An exposed β-strand and a stretch of N-terminal loop pose different chemical problems for a binder. The strand offers backbone groups that need precisely aligned hydrogen-bond partners, while the loop mixes greasy side chains with charged lysines. The site on this target, an N-acetyltransferase, has both. All structures and binding effects described here are computed predictions, not measurements.

The target sequence is: MNNLPSKKPVHFQHHTAEVSLEATIGKETKIWHHAHVREGAKIGMNCVVGKNVYIDIEVIVGHNVKIQNNVSVFHGVELGNGVFVGPHVCFTNDKVPRAINEDGTPKKTTDWKIKKTIVKDGASIGANATILPGITIGTFAMIGAGSVVTKDIGDFELAYGNPAKVQGKVDKSGNIIKKSKTRREK

The starting minibinder, 63 residues long, is: MIILVKENGKYQLRKLLPDGMYAVPSITEKEAKIIQDFAQKYAGDEEKIQELDDTIDEAYFSN

Modelled complex:
């Protein structure tokens, strides 16, 4: 027995979770009740995959990511390091969804092109936000709860509403950065 | 308890807990064979099987 290799990454999963053996899971990641992690998915170290979270085929999730309950991370979505995804966040991947073709036949998903959605390192997405396809959410950006994000959000930007509008900036701790007042003395 | 599982040609070691498990999903076929051969060779030898479990725990699950 002396030829067993050096230590490999160890993760935790709840017994109700379905984690493909073809997924790569980083050390100390915890995967909770009824989560489903598909083949080819790559999840980094020290992540939390919440209850009833779906991680699609070949999805890449960085390190130190928290994905709260009831989120689906569909193919085409990439989560950077230190990302926070609030509960019930809805990533979408088809701008013109139809169940059928013009001729009434069922539409197949194999031929539509996925626009990648990228959530950069340190960004936070509030609960119940909806993210349209092909959106880039910048480094340490903060998306308010219930927002509908229809355009890219820049680094350190605070955005909320439906449609989400940039309302200011935040620091790495998520605190709103107060602007210095500039006044005309007249 | 530590078990070895196989699915779709992939091997995983699991350390079972009441509410879940710690898992090592990157077990190679060579590693799996070493573990399986030892367990089969010493089946019924409680001391040797405990030695196997302790070795696996230290190699894969210890801090």
């Amino acid at each position: 027995m002396n030829n067993l290799p050096s230590k490999k990454p160890v993760h935790f999963q709840h017994h109700t979770a379905e984690v493909s053996l073809e997924a790569t899971i980083g050390k100390e990641t915890k995967i909770w009740h009824h989560a489903h992690v598909r083949e080819g998915a790559k999840i980094g170290m020290n992540c939390v995959v919440g209850k009833n979270v779906y991680i699609d085929i070949e999805v890449i999730v960085g390190h130190n990511v928290k994905i709260q309950n009831n989120v689906s991370v569909f193919h085409g979505v990439e989560l950077g390091n230190g990302v926070f995804v609030g509960p019930h966040v809805c990533f979408t991947n088809d701008k013109v969804p139809r169940a059928i073709n013009e001729d009434g036949t069922p539409k197949k998903t194999t031929d539509w092109k996925i626009k990648k959605t990228i959530v950069k390192d340190g960004a936070s997405i509030g609960a119940n936000a909806t993210i349209l396809p092909g959106i880039t959410i910048g480094t340490f950006a903060m998306i308010g709860a219930g927002s509908v994000v229809t355009k890219d959000i820049g680094d350190f930007e605070l955005a909320y509403g439906n449609p989400a509008k940039v309302q200011g900036k935040v620091d790495k701790s998520g605190n709103i950065i107060k602007k210095s007042k500039t006044r005309r003395e007249k | 308890m530590i078990i070895l599982v196989k699915e779709n040609g992939k091997y995983q070691l699991r350390k079972l807990l009441p509410d879940g498990m710690y898992a090592v999903p990157s077990i190679t076929e060579k590693e799996a064979k070493i573990i399986q051969d030892f367990a089969q060779k010493y089946a019924g030898d409680e001391e040797k099987i405990q030695e196997l479990d302790d070795t696996i725990d230290e190699a894969y699950f210890s801090n």

At the outset, the binder's third strand pairs with the target strand running from His11 to His14. Its two helices meet the target's N-terminal loop, Met1 to Val10, and its first two strands lie against target Leu21 and Glu22. Each variant is compared with the baseline, the best design so far, which is initially this one.

The first variant, T55S, removes a methyl group from a threonine in the binder's second helix that rests against target Met1. Judged against the baseline, its predicted effect on binding is neutral. Serine only grazes Met1, while binder Ile35 picks up a contact with target Leu4, which may offset the loss. Thr55 stays.

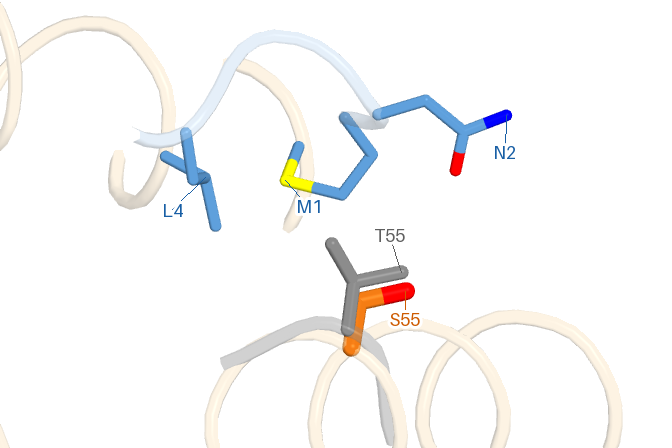
T55S is shown with target Met1, Asn2 and Leu4, with the old side chain in gray, the new one in orange and target residues in blue. Dashes in these pictures mark polar contacts in a single prediction; the description keeps to bonds found in a majority of the models.

Further along that helix, F61N puts a small polar amide in place of the ring that covers target Val10. This mutant should bind less avidly than the baseline. It has no reliably modelled placement, so new contacts cannot be read, but losing a nonpolar partner for the valine is a plausible cause. Phe61 is kept.

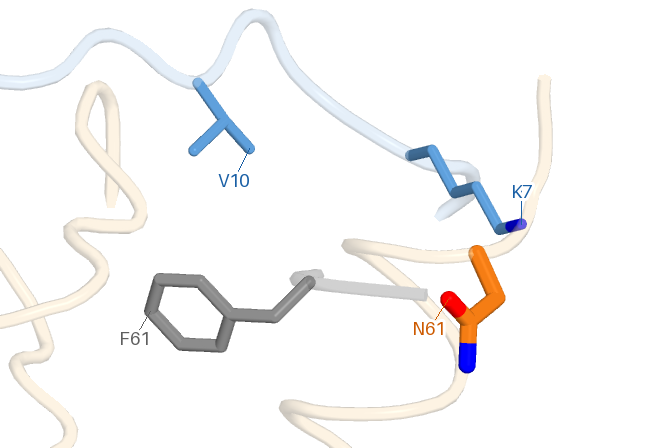
F61N is shown near target Lys7 and Val10, with the variant laid onto the earlier design's pose.

E58M replaces a second-helix glutamate that has no consistent contact with the target. With this mutation present, the binder's hold is expected to stay the same. Methionine finds no lasting partner either, suggesting that added hydrophobic surface does little where it cannot reach the target. The baseline is unchanged.

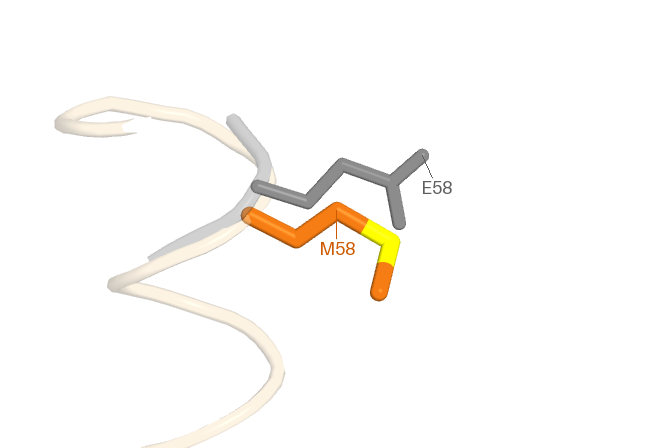
E58M is shown with no target residue close enough to be drawn.

In the first strand, E7G deletes a side chain that leans on target Leu21. The predicted verdict on this variant is an equivalent binder. Glycine hardly reaches the leucine, so the glutamate's packing seems to contribute little. The mutation is not carried forward.

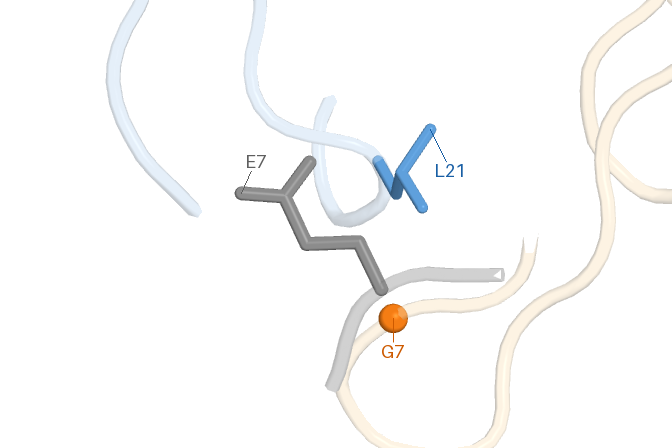
E7G is shown beside target Leu21.

Y60W enlarges the second-helix aromatic residue that sits against target Leu4, Pro5 and Lys8. Its computed effect on binding is a large improvement over the baseline. Tryptophan keeps those partners, adds target Ser6 and hydrogen-bonds to the backbone of Pro5. A broad indole with an NH donor plausibly suits a loop offering both nonpolar surface and carbonyls.

The modelled strand pairing also slips by one residue. Previously, binder Met21 and Ala23 made backbone hydrogen bonds with target Gln13 and His11. Now binder Tyr22 and Val24 take those roles, and binder Gly20 pairs with target His15. Binder Met21 gains contacts with target Phe12 and His14, while binder Asp19 and Tyr22 release target His14 and Val10, respectively. This new alignment, or register, may account for part of the gain. The Y60W variant becomes the baseline.

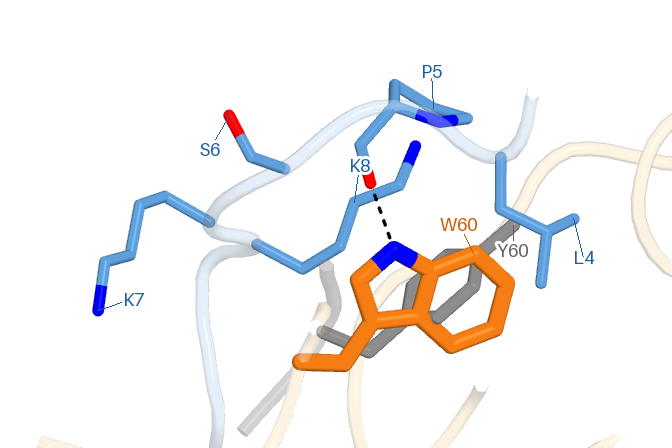
Y60W is shown with target Leu4, Pro5, Ser6, Lys7 and Lys8.

Y22Q changes the third-strand tyrosine that pairs with the backbone of target Gln13 and lies against both Gln13 and His15. The mutant should bind about as well as the baseline. Glutamine preserves the backbone bond and the His15 contact, and binder Asp19 regains its bond to target His14. The ring itself appears dispensable, though the baseline retains it.

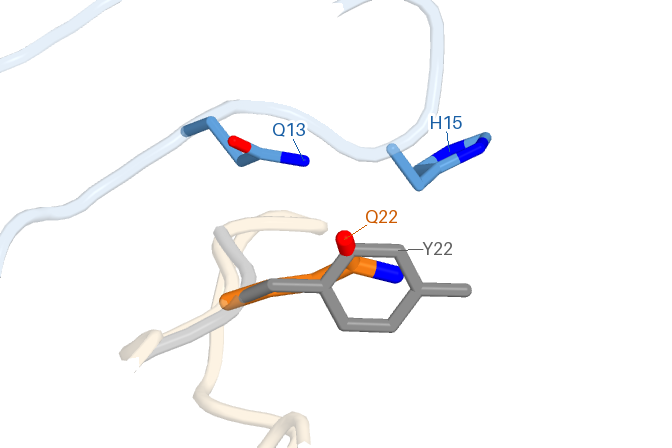
Y22Q is shown beside target Gln13 and His15.

A59Y puts a large ring on the second helix, where alanine makes a backbone hydrogen bond with target Lys7. With it in place, the binder's hold is predicted to loosen greatly. Tyrosine touches target Leu4, Pro5 and Ser6 and hydrogen-bonds to their backbone, but the strands slide toward their original register. Binder Met21 pairs with target Gln13 again, binder Gly20 loses target His15, and binder Leu17 and Met21 leave target Phe12. The local gains seem to cost a better arrangement elsewhere, and Ala59 stays.

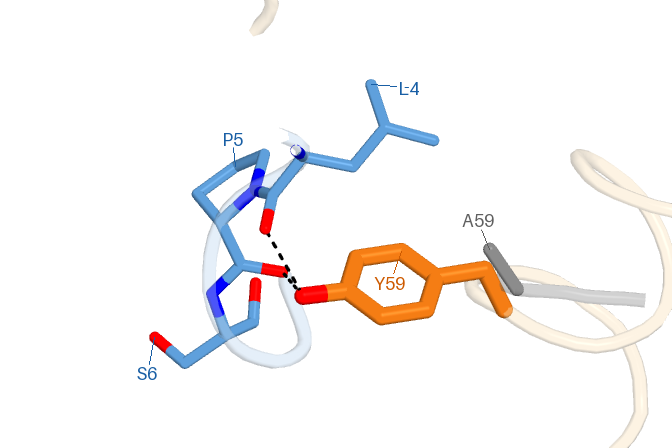
A59Y is shown with target Leu4, Pro5 and Ser6.

V24Y alters a third-strand valine that pairs with the backbone of target His11 and nestles against His11 and Gln13. The computed verdict is a severely impaired binder. No dependable bound arrangement emerges, so the reason is uncertain, but tyrosine may be too bulky to fit while the two backbones remain paired. The variant is set aside.

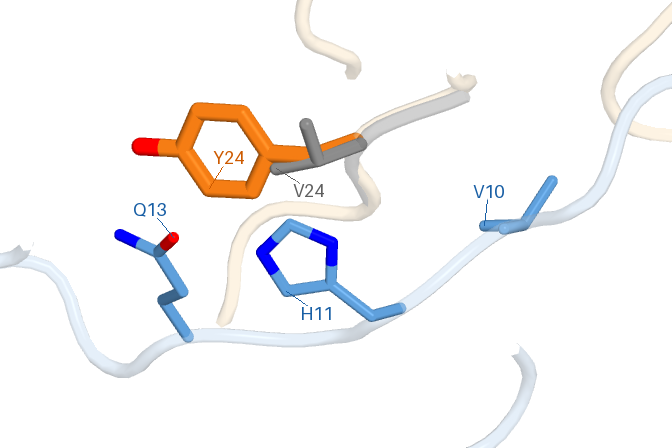
V24Y is shown with target Val10, His11 and Gln13.

Back in the first strand, K6I swaps a lysine that just brushes target Leu21 for a branched hydrocarbon. Relative to the baseline, the modelled effect on binding is neutral. Isoleucine makes no persistent target contact, so the position probably lies too far out for this change to matter. Lys6 remains.

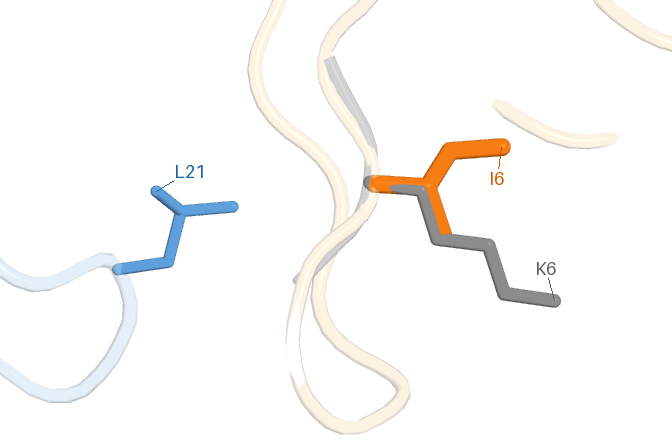
K6I is shown near target Leu21.

A59I returns to the alanine whose backbone bonds to target Lys7, this time with an aliphatic replacement. The mutant should bind far less avidly than the baseline. Isoleucine touches target Leu4, but the original strand pairing returns, and binder Met21 loses target Phe12 and His14. Since tyrosine and isoleucine differ so much in chemistry, their shared extra bulk is the likely problem. Alanine is again retained.

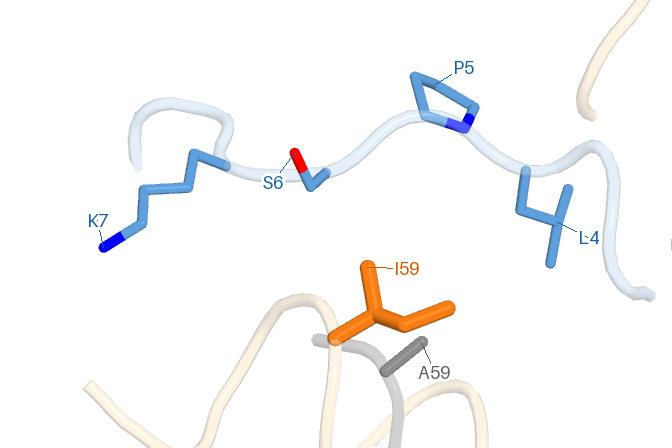
A59I is shown with target Leu4, Pro5, Ser6 and Lys7.

Y22L places leucine where the binder's tyrosine lies over target Gln13 and His15. Given this mutation, the grip on the target is expected to weaken sharply. Leucine instead contacts target Val10 and Phe12, as position 22 did at the start, and the bond between binder Gly20 and target His15 disappears. Glutamine is tolerated here, so ring loss alone is an unlikely explanation. Leucine may prefer the greasier partners and draw the strand back to its old register. The baseline stands.

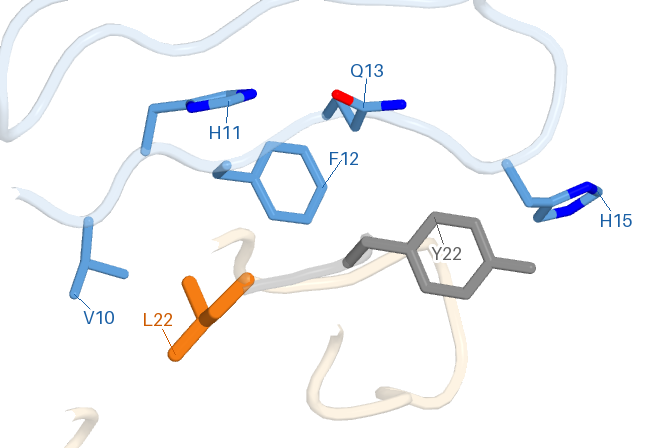
Y22L is shown with target Val10, His11, Phe12, Gln13 and His15.

V5M lengthens a first-strand side chain that makes only glancing contact with target Leu21. The prediction for this variant is an equivalent binder. Methionine's extra reach yields no stable contact, and apparently there is little to lose. Val5 is kept.

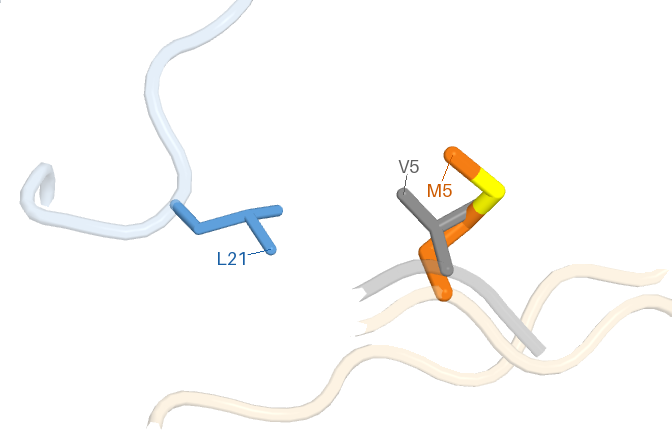
V5M is shown near target Leu21.

In the first helix, E31R reverses the charge of a glutamate that touches target Pro5 and forms a salt bridge with target Lys8. The predicted effect is a large reduction in binding from the baseline. The complex cannot be modelled with confidence, but a likely cause is that arginine turns attraction to the lysine into repulsion. Glu31 stays.

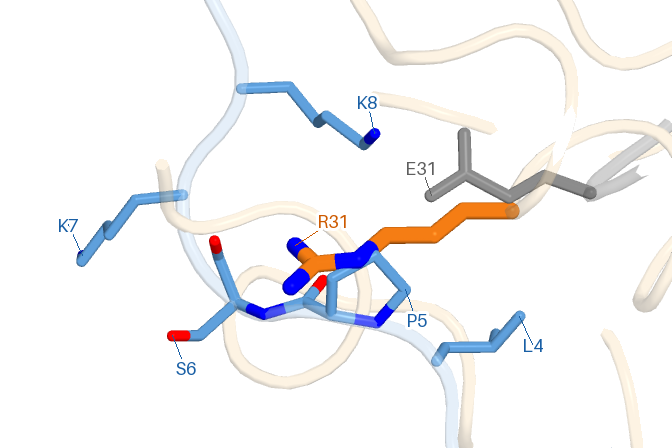
E31R is shown with target Leu4 through Lys8, with the variant laid onto the earlier design's pose.

P25V replaces a third-strand proline that rests on target Lys8. This mutant should bind more avidly than the baseline. Valine contacts both Lys8 and target Val10, and binder Glu7 gains a hydrogen bond to the backbone of target Leu21. Some contacts lapse, including the backbone bond between binder Ser26 and target Pro9. Valine favors β-strand geometry far more than proline does, so it may steady the strand as well as add nonpolar packing. P25V joins Y60W in the baseline.

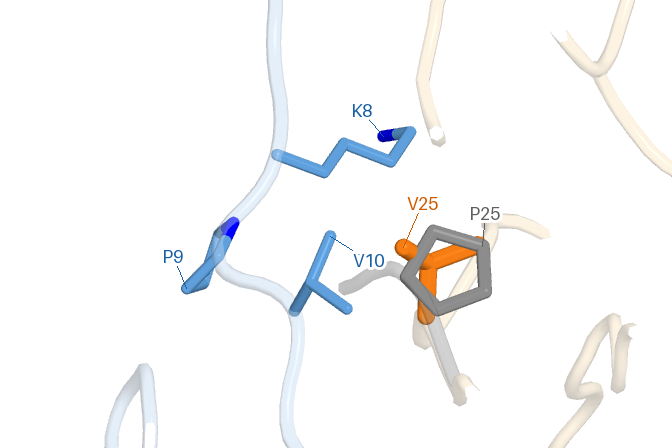
P25V is shown with target Lys8, Pro9 and Val10.

Next door, V24L adds a carbon to the valine that pairs with target His11 and also touches Gln13. Provided leucine is there, the binder's hold is predicted to loosen. It keeps those interactions and adds target Phe12, while binder Val5 loses touch with target Leu21. These contacts do not clearly explain the decline. Together with V24Y, the result suggests that a compact, β-branched residue fits best, and Val24 is retained.

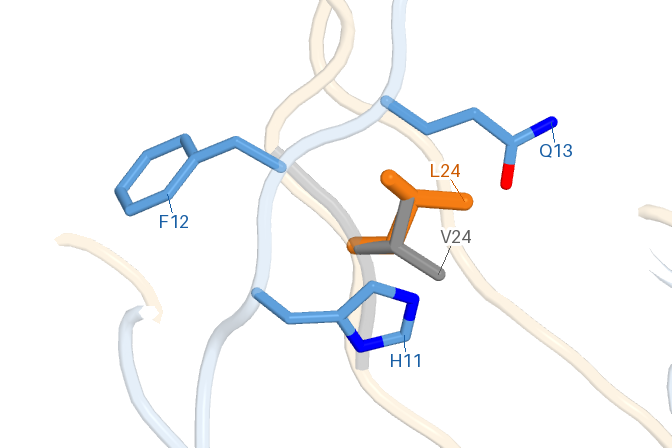
V24L is shown with target His11, Phe12 and Gln13.

N63D puts a negative side chain at the binder's C-terminus, where asparagine skims target Lys7. The modelled verdict is a binder on a par with the baseline. Aspartate also scarcely meets the lysine, perhaps because a chain end is too mobile to sustain a salt bridge. The mutation is not adopted.

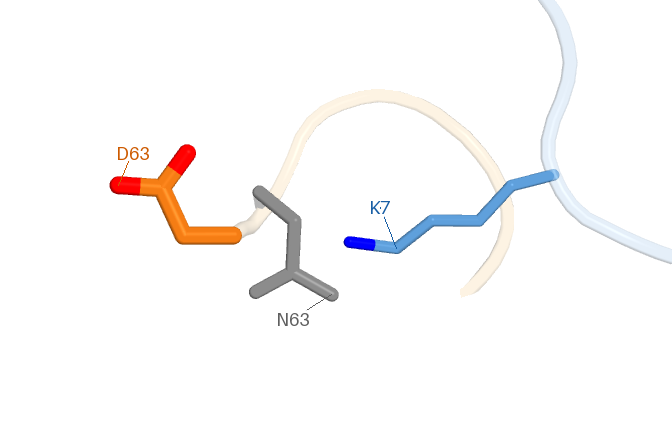
N63D is shown near target Lys7.

W60Y restores the original tyrosine, now with Val25 present. The tryptophan it replaces lies against target Leu4, Pro5, Lys7 and Lys8 and hydrogen-bonds to the backbone of Pro5 and Ser6. Judged against the baseline, the predicted effect on binding is neutral. Tyrosine keeps only Leu4 and Lys8, and binder Val25 and Ile27 lose target Val10 and Lys8, respectively, yet the newer strand pairing persists. One reading is that tryptophan helped mainly by favoring that register, which Val25 can now maintain without it. A mutation's value can thus depend on the rest of the sequence. The baseline keeps Trp60.

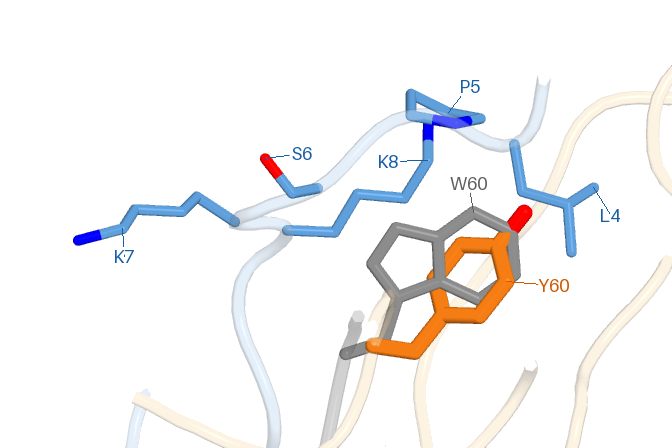
W60Y is shown with target Leu4, Pro5, Ser6, Lys7 and Lys8.

The best design overall carries P25V and Y60W. Its interface is modelled with confidence, and it is predicted to bind far better than the starting design.

Its sequence is: MIILVKENGKYQLRKLLPDGMYAVVSITEKEAKIIQDFAQKYAGDEEKIQELDDTIDEAWFSN

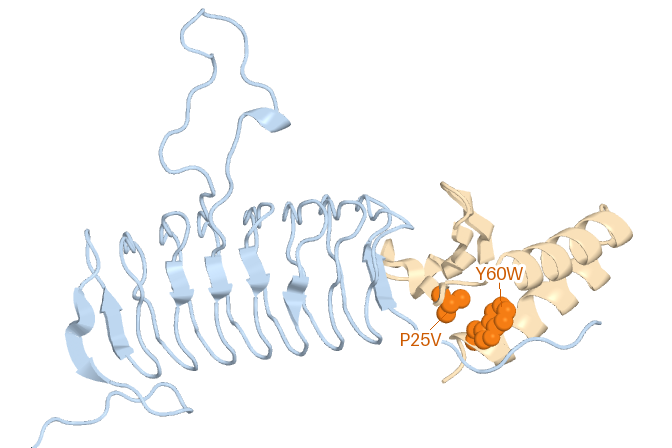
The whole final complex is shown with the target in pale blue, the binder in pale orange and the side chains changed by P25V and Y60W as orange spheres.

Against this target, the predictions favor a binder strand whose positions 20, 22 and 24 pair with the backbone of target His15, Gln13 and His11. Position 22 accepts tyrosine or glutamine, both with polar ends, and valine does best among the residues tried at 24 and 25. Between the pairing residues, binder Met21 and Ala23 cover target Phe12, though neither is tested by mutation.

For the target's N-terminal loop, the predictions favor an acidic side chain at binder position 31 facing Lys8, a small one at 59, an aromatic one at 60 against Leu4 and Lys8, and a nonpolar ring at 61 over Val10. Tryptophan at 60 is strongly preferred when position 25 is proline, while tyrosine does about as well once it is valine. The changes tried at binder positions 5, 6, 7, 55, 58 and 63 make little predicted difference. The things to avoid are extra bulk at 24 or 59, leucine at 22, a positive charge at 31 and a small polar residue at 61, along with any local gain in contact that pulls the paired strands out of their favored register.